Substitutions at the interface of a minibinder with a phage gp6-like head-tail connector family protein

The target, a phage gp6-like head-tail connector family protein, is modelled with this sequence: MKNTFKIIELIPQTIWTLVEVKNYMRIEGNYDDDLINTLIDAAIMAAENFIKLTIITRRIEFVCNIKNQQNFHLKYQPIKELVKITLTNSDGSAIELQSRQYHLDMDRSLLCLNKTLENCHLLAEYFAGYDRISIPASIRHGILMHIAEMYDRERQNATSLSTEVKNLYLAYRQLKI

The starting design is a 64-residue minibinder: MDESEAEELARKMIKESPDVVNLEEFKDLFLKYMPDFDLEDEEQLDEFAQIIRLYFKERRKLRR

Predicted complex (target, then binder):
């Protein structure tokens, strides 16, 4: 089975504002604003990589060539919203599935169809990620701590994710093969 | 990489693109010079953060 995932859009979202980070670190003035903004994004990226979750919301295009299949694992998690599912039959005709023809099993990260599909192309568009309200507090706090750790010049030589930050992330960490 | 190599890399990066405004642009520039770098590798994150700090240090010198 060939599954293709493509990030077609990143939805800008603020997990920590520049002002919030500067207040936490007690930084005055604008001298390091560009550096701090870059470190915010880097900390989010590092969290996504370590945890294997999508934090900043992304619009995902999933394509699968189906021989005989009913359930489809969606790689980018957590699943936030399914936009649409389009089936293209071997004759080139395409239909959009109605919401009653499928459901999401969030615990297993599965797109589940009401029946087994054969010999068609499935295209699903969905959103994965969090927003400021839905992000787990320990992940959000870990990002802030990590920003401060990367900014602190004395920590340049020991700057992998600290044990403290890793501990905040561990409950959410996804292990994939 | 050692500190001297990191400083040289940062200087090359700022000389090529002095107006980077977001992480995606920074990553593209960084990976051009470091194509084998694995940004998903926790142990390599140190070097990436170091280059970010050095890049903006050099940029501030040039904008004075």
């Amino acid at each position: 089975m060939k599954n293709t995932f493509k990030i077609i859009e990143l939805i800008p979202q603020t997990i920590w504002t520049l002002v919030e980070v500067k207040n936490y670190m007690r930084i005055e003035g604008n001298y390091d604003d560009d550096l701090i903004n870059t470190l915010i994004d880097a900390a989010i990226m590092a969290a996504e990589n370590f945890i294997k979750l999508t934090i900043i919301t992304r619009r995902i295009e999933f394509v699968c060539n189906i021989k005989n299949q009913q359930n489809f694992h969606l790689k980018y998690q957590p699943i936030k919203e399914l936009v649409k599912i389009t089936l293209t039959n071997s004759d080139g005709s395409a239909i959009e599935l109605q919401s009653r023809q499928y459901h999401l099993d969030m615990d297993r990260s599965l797109l589940c169809l009401n029946k087994t599909l054969e010999n068609c192309h499935l295209l699903a568009e969905y959103f994965a990620g969090y927003d400021r309200i839905s992000i787990p507090a320990s992940i959000r706090h870990g990002i802030l701590m990590h920003i401060a750790e990367m900014y602190d010049r004395e920590r340049q030589n020991a700057t992998s994710l600290s044990t403290e930050v890793k501990n905040l992330y561990l409950a959410y960490r996804q292990l994939k093969i | 990489m050692d500190e001297s190599e990191a400083e040289e890399l940062a200087r090359k990066m700022i000389k090529e693109s002095p107006d980077v405004v977001n992480l995606e642009e920074f990553k593209d520039l960084f990976l051009k010079y470091m194509p084998d770098f694995d940004l998903e590798d926790e142990e390599q994150l140190d070097e990436f953060a170091q280059i970010i700090r050095l890049y903006f240090k050099e940029r501030r010198k040039l904008r004075r």

The site is largely helical. In its middle, target residues T38, L39, A42, M45, A46 and M150 form a mostly nonpolar surface that meets binder residues L23, L45, F48, A49 and I52. At one end, the target's acidic D32 and D34 pair with binder R60 and R59, next to binder F56. At the other lie the target's N49 and F50 and a loop bearing T159 and S160. The binder's third helix supplies most of the contacts. All structures, and all gains, losses and neutral effects, are computed rather than measured.

The first mutant combines L39K and E42I. In the starting design, loop residue L39 hydrogen-bonds through its backbone to target N49, while E42, on the third helix, rests against target F50 and forms a salt bridge with target K166. The predicted effect is negative. K39 keeps the backbone bond and I42 still meets F50, but the salt bridge is gone, and binder K27 leaves target M45. The lost charge pair is a plausible cause, although the two substitutions are not separated.

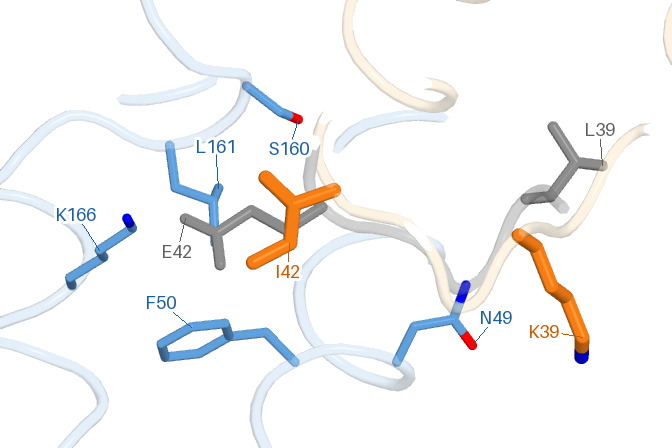
E42I and L39K are shown near target N49, F50 and K166, with old side chains in gray, new ones in orange and target residues in blue. Each close-up shows one of several predicted models, with close polar atoms joined by dashes; the discussion ignores those that don't recur across predictions.

F48I replaces a third-helix aromatic ring that lies against target M45. Predicted affinity is lower than for the starting design. I48 makes no stable contact with the target, and binder K27 again loses M45. The shorter, branched side chain probably cannot reach the methionine, whose flexible, sulfur-containing chain packs well against rings.

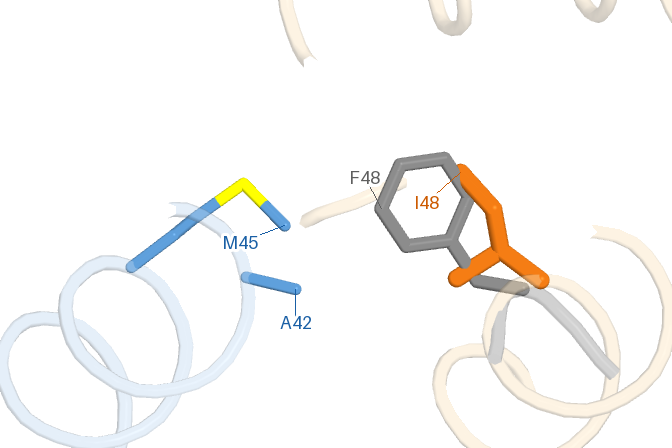
F48I is shown with target A42 and M45.

F56W enlarges a ring farther along the same helix, where phenylalanine covers target D34, L35 and T38. The substitution is predicted to be severely damaging. No reliable bound arrangement emerges, so new contacts cannot be assigned. The larger indole may not fit the space that the phenyl ring occupies against this target helix.

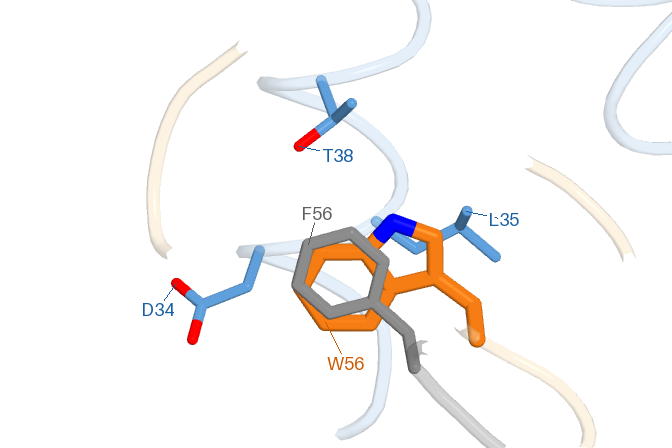
F56W is shown with target D34, L35 and T38.

Q44F puts an aromatic side chain at a third-helix position that has no lasting contact with the target. It is predicted to be neutral, and the starting design remains the running best. F44 does not engage the target either, suggesting that extra hydrophobic surface offers little where it has no partner.

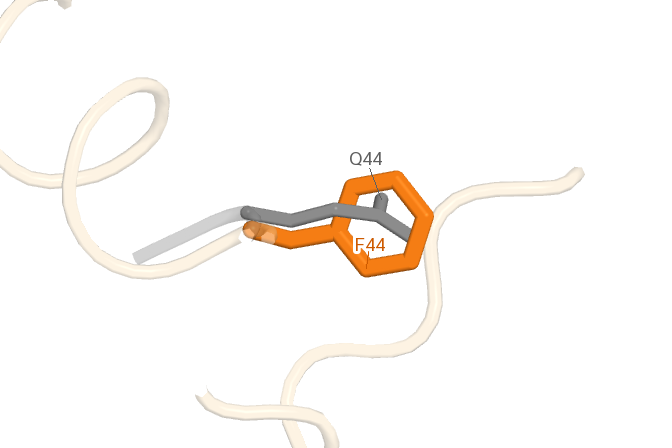
Q44F is shown, with no target residue near enough to be drawn.

The next mutant pairs L23A with E42Q. L23, on the second helix, sits against target D41, A42 and M45, and E42 contacts target F50 and K166. Predicted binding is reduced. A23 meets target T38 and D41 and forms a backbone hydrogen bond to D41, but gives up A42 and M45, and binder K27 also loses M45. Q42 only grazes the target around F50 and T159 and makes no salt bridge. Either the thinner nonpolar packing or the missing charge could account for the result.

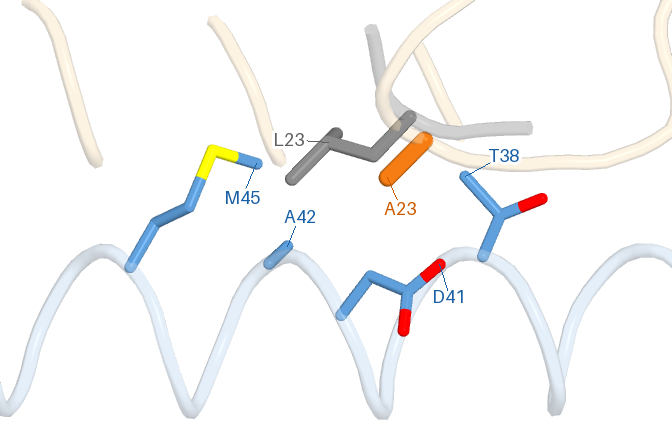
L23A is shown with target T38, D41, A42 and M45.

E40Q and R59H alter opposite ends of the interface, where loop residue E40 leans on target N49 and third-helix residue R59 pairs with target D34. Together they are predicted to be strongly deleterious, and the binder cannot be placed on the target with confidence. Histidine is shorter than arginine and mostly uncharged at neutral pH, so loss of the D34 salt bridge is a reasonable suspect, though a contribution from E40Q is not excluded.

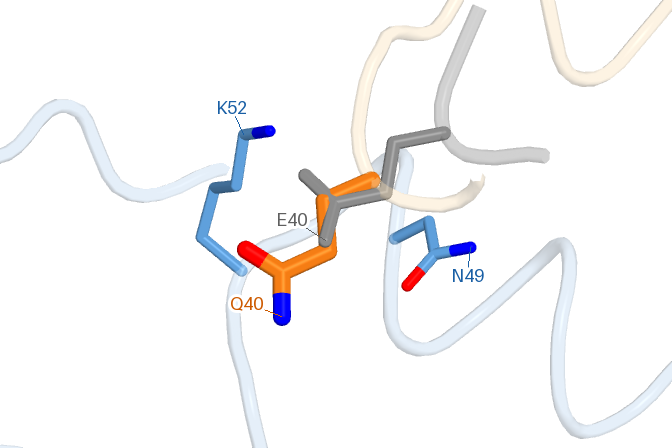
E40Q is shown with target N49 and K52.

F56S exchanges the ring over target D34, L35 and T38 for a small polar side chain. Predicted affinity is much lower, and the binding geometry is uncertain. Serine presumably leaves this patch uncovered. Since tryptophan also fares badly, the position appears to depend on a nonpolar group of a particular size and shape.

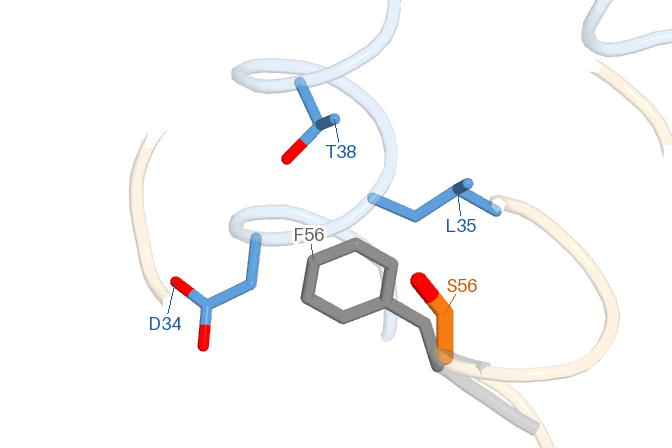
F56S is overlaid on the earlier design's pose, beside target D34, L35 and T38.

Another mutant combines L45V, which shortens a third-helix residue touching target A46, with F56T at the patch formed by target D34, L35 and T38. The predicted effect is strongly negative, again without a dependable model of the complex. Given the serine result, removal of the F56 ring could be explanation enough, and this pair does not reveal what L45V does alone.

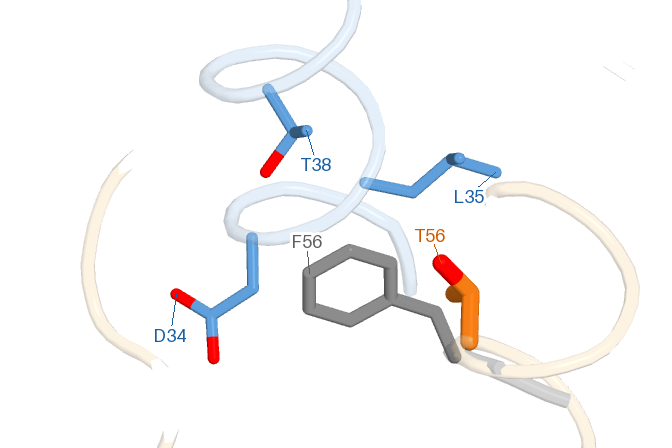
F56T is overlaid on the earlier design's pose, beside target D34, L35 and T38.

E40Q next appears with I52A. E40 touches target N49, and I52 projects from the third helix onto target T38 and L39. The pair is predicted to be damaging. Q40 stays against N49 and adds a backbone hydrogen bond to it, whereas A52 merely brushes target L35. Binder R53 gains contact with L35, but binder L23 loses target A42 and M45, and binder K27 loses M45. This pattern suggests that trimming I52 loosens the nonpolar center, although its effect is not isolated.

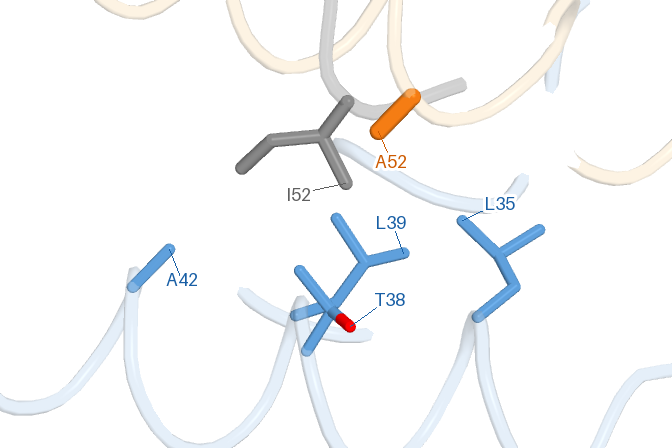
I52A is shown with target L35, T38, L39 and A42.

R53T removes a third-helix arginine that hydrogen-bonds to the backbone of target M150. Predicted binding is essentially unchanged, and the substitution is not carried forward. T53 makes only marginal contact with target L35 and M150, and binder K27 parts from target M45. Apparently neither the arginine's hydrogen bond nor the K27 contact is essential, which makes K27 a weak explanation for the earlier losses.

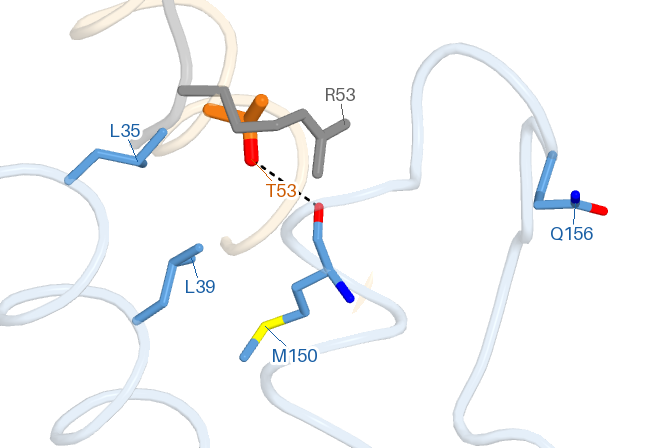
R53T is shown with target L35, L39, M150 and Q156.

D46N neutralizes a third-helix aspartate that lies against target T159 and S160 and hydrogen-bonds to their backbone. It is predicted to be advantageous, and this mutant becomes the running best. N46 remains against S160 and now bonds to the backbone of target N157. An amide can donate as well as accept hydrogen bonds and is less costly to shield from water than a carboxylate, which may suit this loop better.

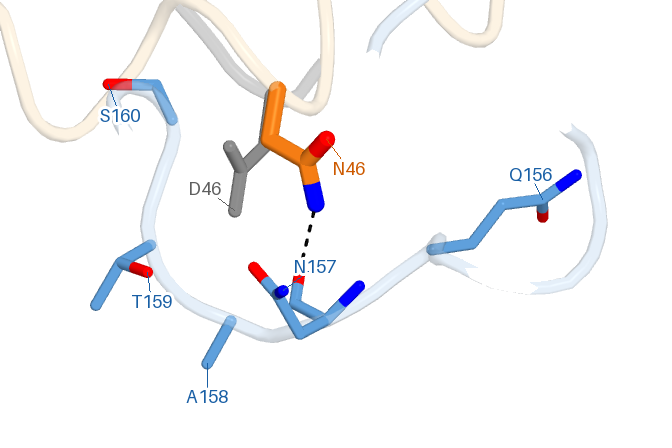
D46N is shown with the target segment from Q156 to S160.

L45V is then made alone in the D46N design, where L45 touches target A46 and S160. Predicted affinity is higher, and the running best now carries both substitutions. V45 contacts target H146, S160 and L161 and forms a backbone-to-backbone hydrogen bond with target T159. Binder E42 gains a similar bond with target L161, binder E43 pairs with target K166, and N46 trades its contacts with target N157 and S160 for a hydrogen bond to H146. The smaller residue seems to let the helix settle closer to the target loop. This also points to F56T as the likelier cause of the earlier double mutant's loss, although the backgrounds differ.

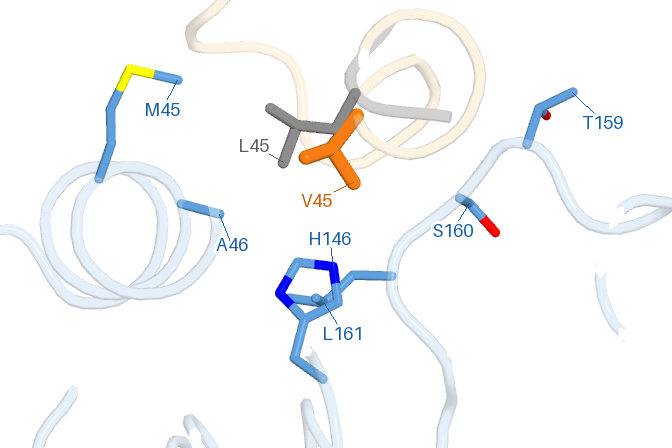
L45V is shown with target A46, H146, T159, S160 and L161.

F48L and F56D together replace the ring on target M45 and the ring on target D34, L35 and T38. Predicted binding is reduced relative to the running best, and neither is kept. L48 scarcely reaches M45, while D56 retains contact with L35 but brings a negative charge close to target D32. New interactions, a salt bridge from binder E40 to target K52 and a hydrogen bond from binder R60 to the backbone of target Y31, do not compensate. Lost aromatic packing and charge repulsion may both contribute.

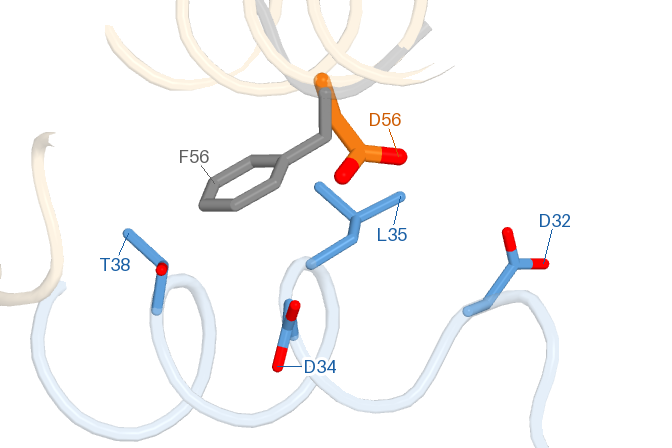
F56D is shown with target D32, D34, L35 and T38.

E43R and A49L both fall on the third helix. E43 has a salt bridge with target K166 and a backbone hydrogen bond to target T159, and A49 touches target M150. The combination is predicted to be beneficial, and both substitutions join the running best. R43 has no persistent target contact, whereas L49 reaches target A42, M150 and T159. The binder shifts, bringing its V21, L23 and V45 against target D34, T38 and A46, respectively. Its L23 and K27 leave target M45, and its E40 no longer packs against target N49. Better filling of the nonpolar center by leucine is a plausible reason, but the charge reversal or the shift itself may also matter.

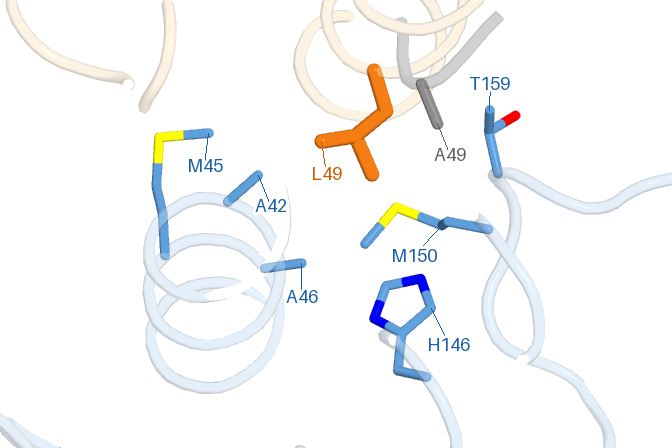
A49L is shown with target A42, M45, A46, H146, M150 and T159.

L49W further enlarges the residue now lying among target A42, M150 and T159. Predicted affinity is far lower, so leucine stays. W49 keeps M150 but otherwise meets target A46, H146 and S160. Binder N46 gains target T159, while binder V45 loses target A46, binder R53 stops packing against M150, and binder E42 loses the salt bridge it makes with target R173 in the running best. The indole probably exceeds the available space and displaces its neighbors.

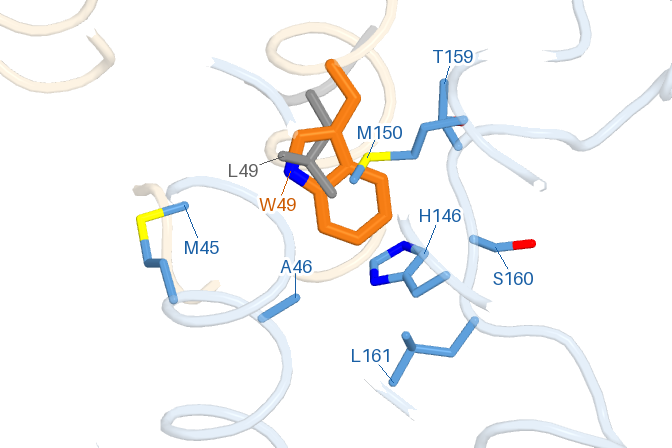
L49W is shown with target A46, H146, M150, T159 and S160.

The best design overall carries E43R, L45V, D46N and A49L, and its predicted binding is greatly improved over the start, with a confidently modelled interface. Its sequence is: MDESEAEELARKMIKESPDVVNLEEFKDLFLKYMPDFDLEDERQVNEFLQIIRLYFKERRKLRR

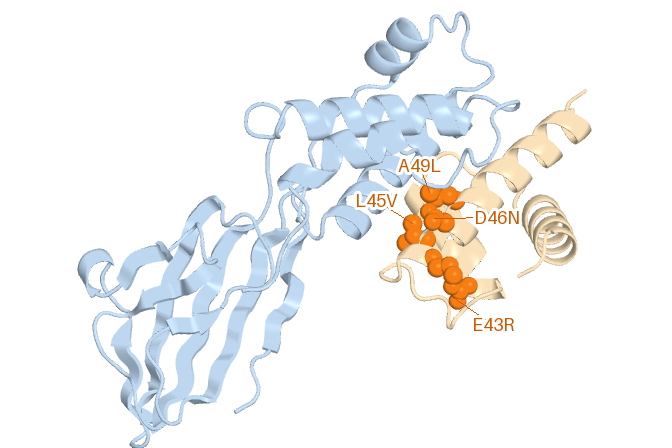
The final complex is shown with the target in pale blue, the binder in pale orange and side chains that differ from the start as orange spheres.

Against this target, the predictions favor a closely fitted nonpolar center flanked by polar contacts. On the binder, they favor phenylalanine at position 56 over target D34, L35 and T38, and at position 48 against target M45. Valine is preferred to leucine at binder position 45, and asparagine to aspartate at 46, beside the target loop around S160. Evidence from paired substitutions also supports substantial aliphatic side chains at binder L23, L49 and I52, and complementary charges at the edges, with binder R59 facing target D34 and binder E42 facing target K166 or R173. Binder R60 keeps its pairing with target D32 but is untested, while positions 44 and 53 tolerate the changes tried. The predictions disfavor tryptophan at 49 or 56, small polar or acidic residues at 56, and shorter side chains at 23, 48 or 52 that withdraw from the target's nonpolar surface.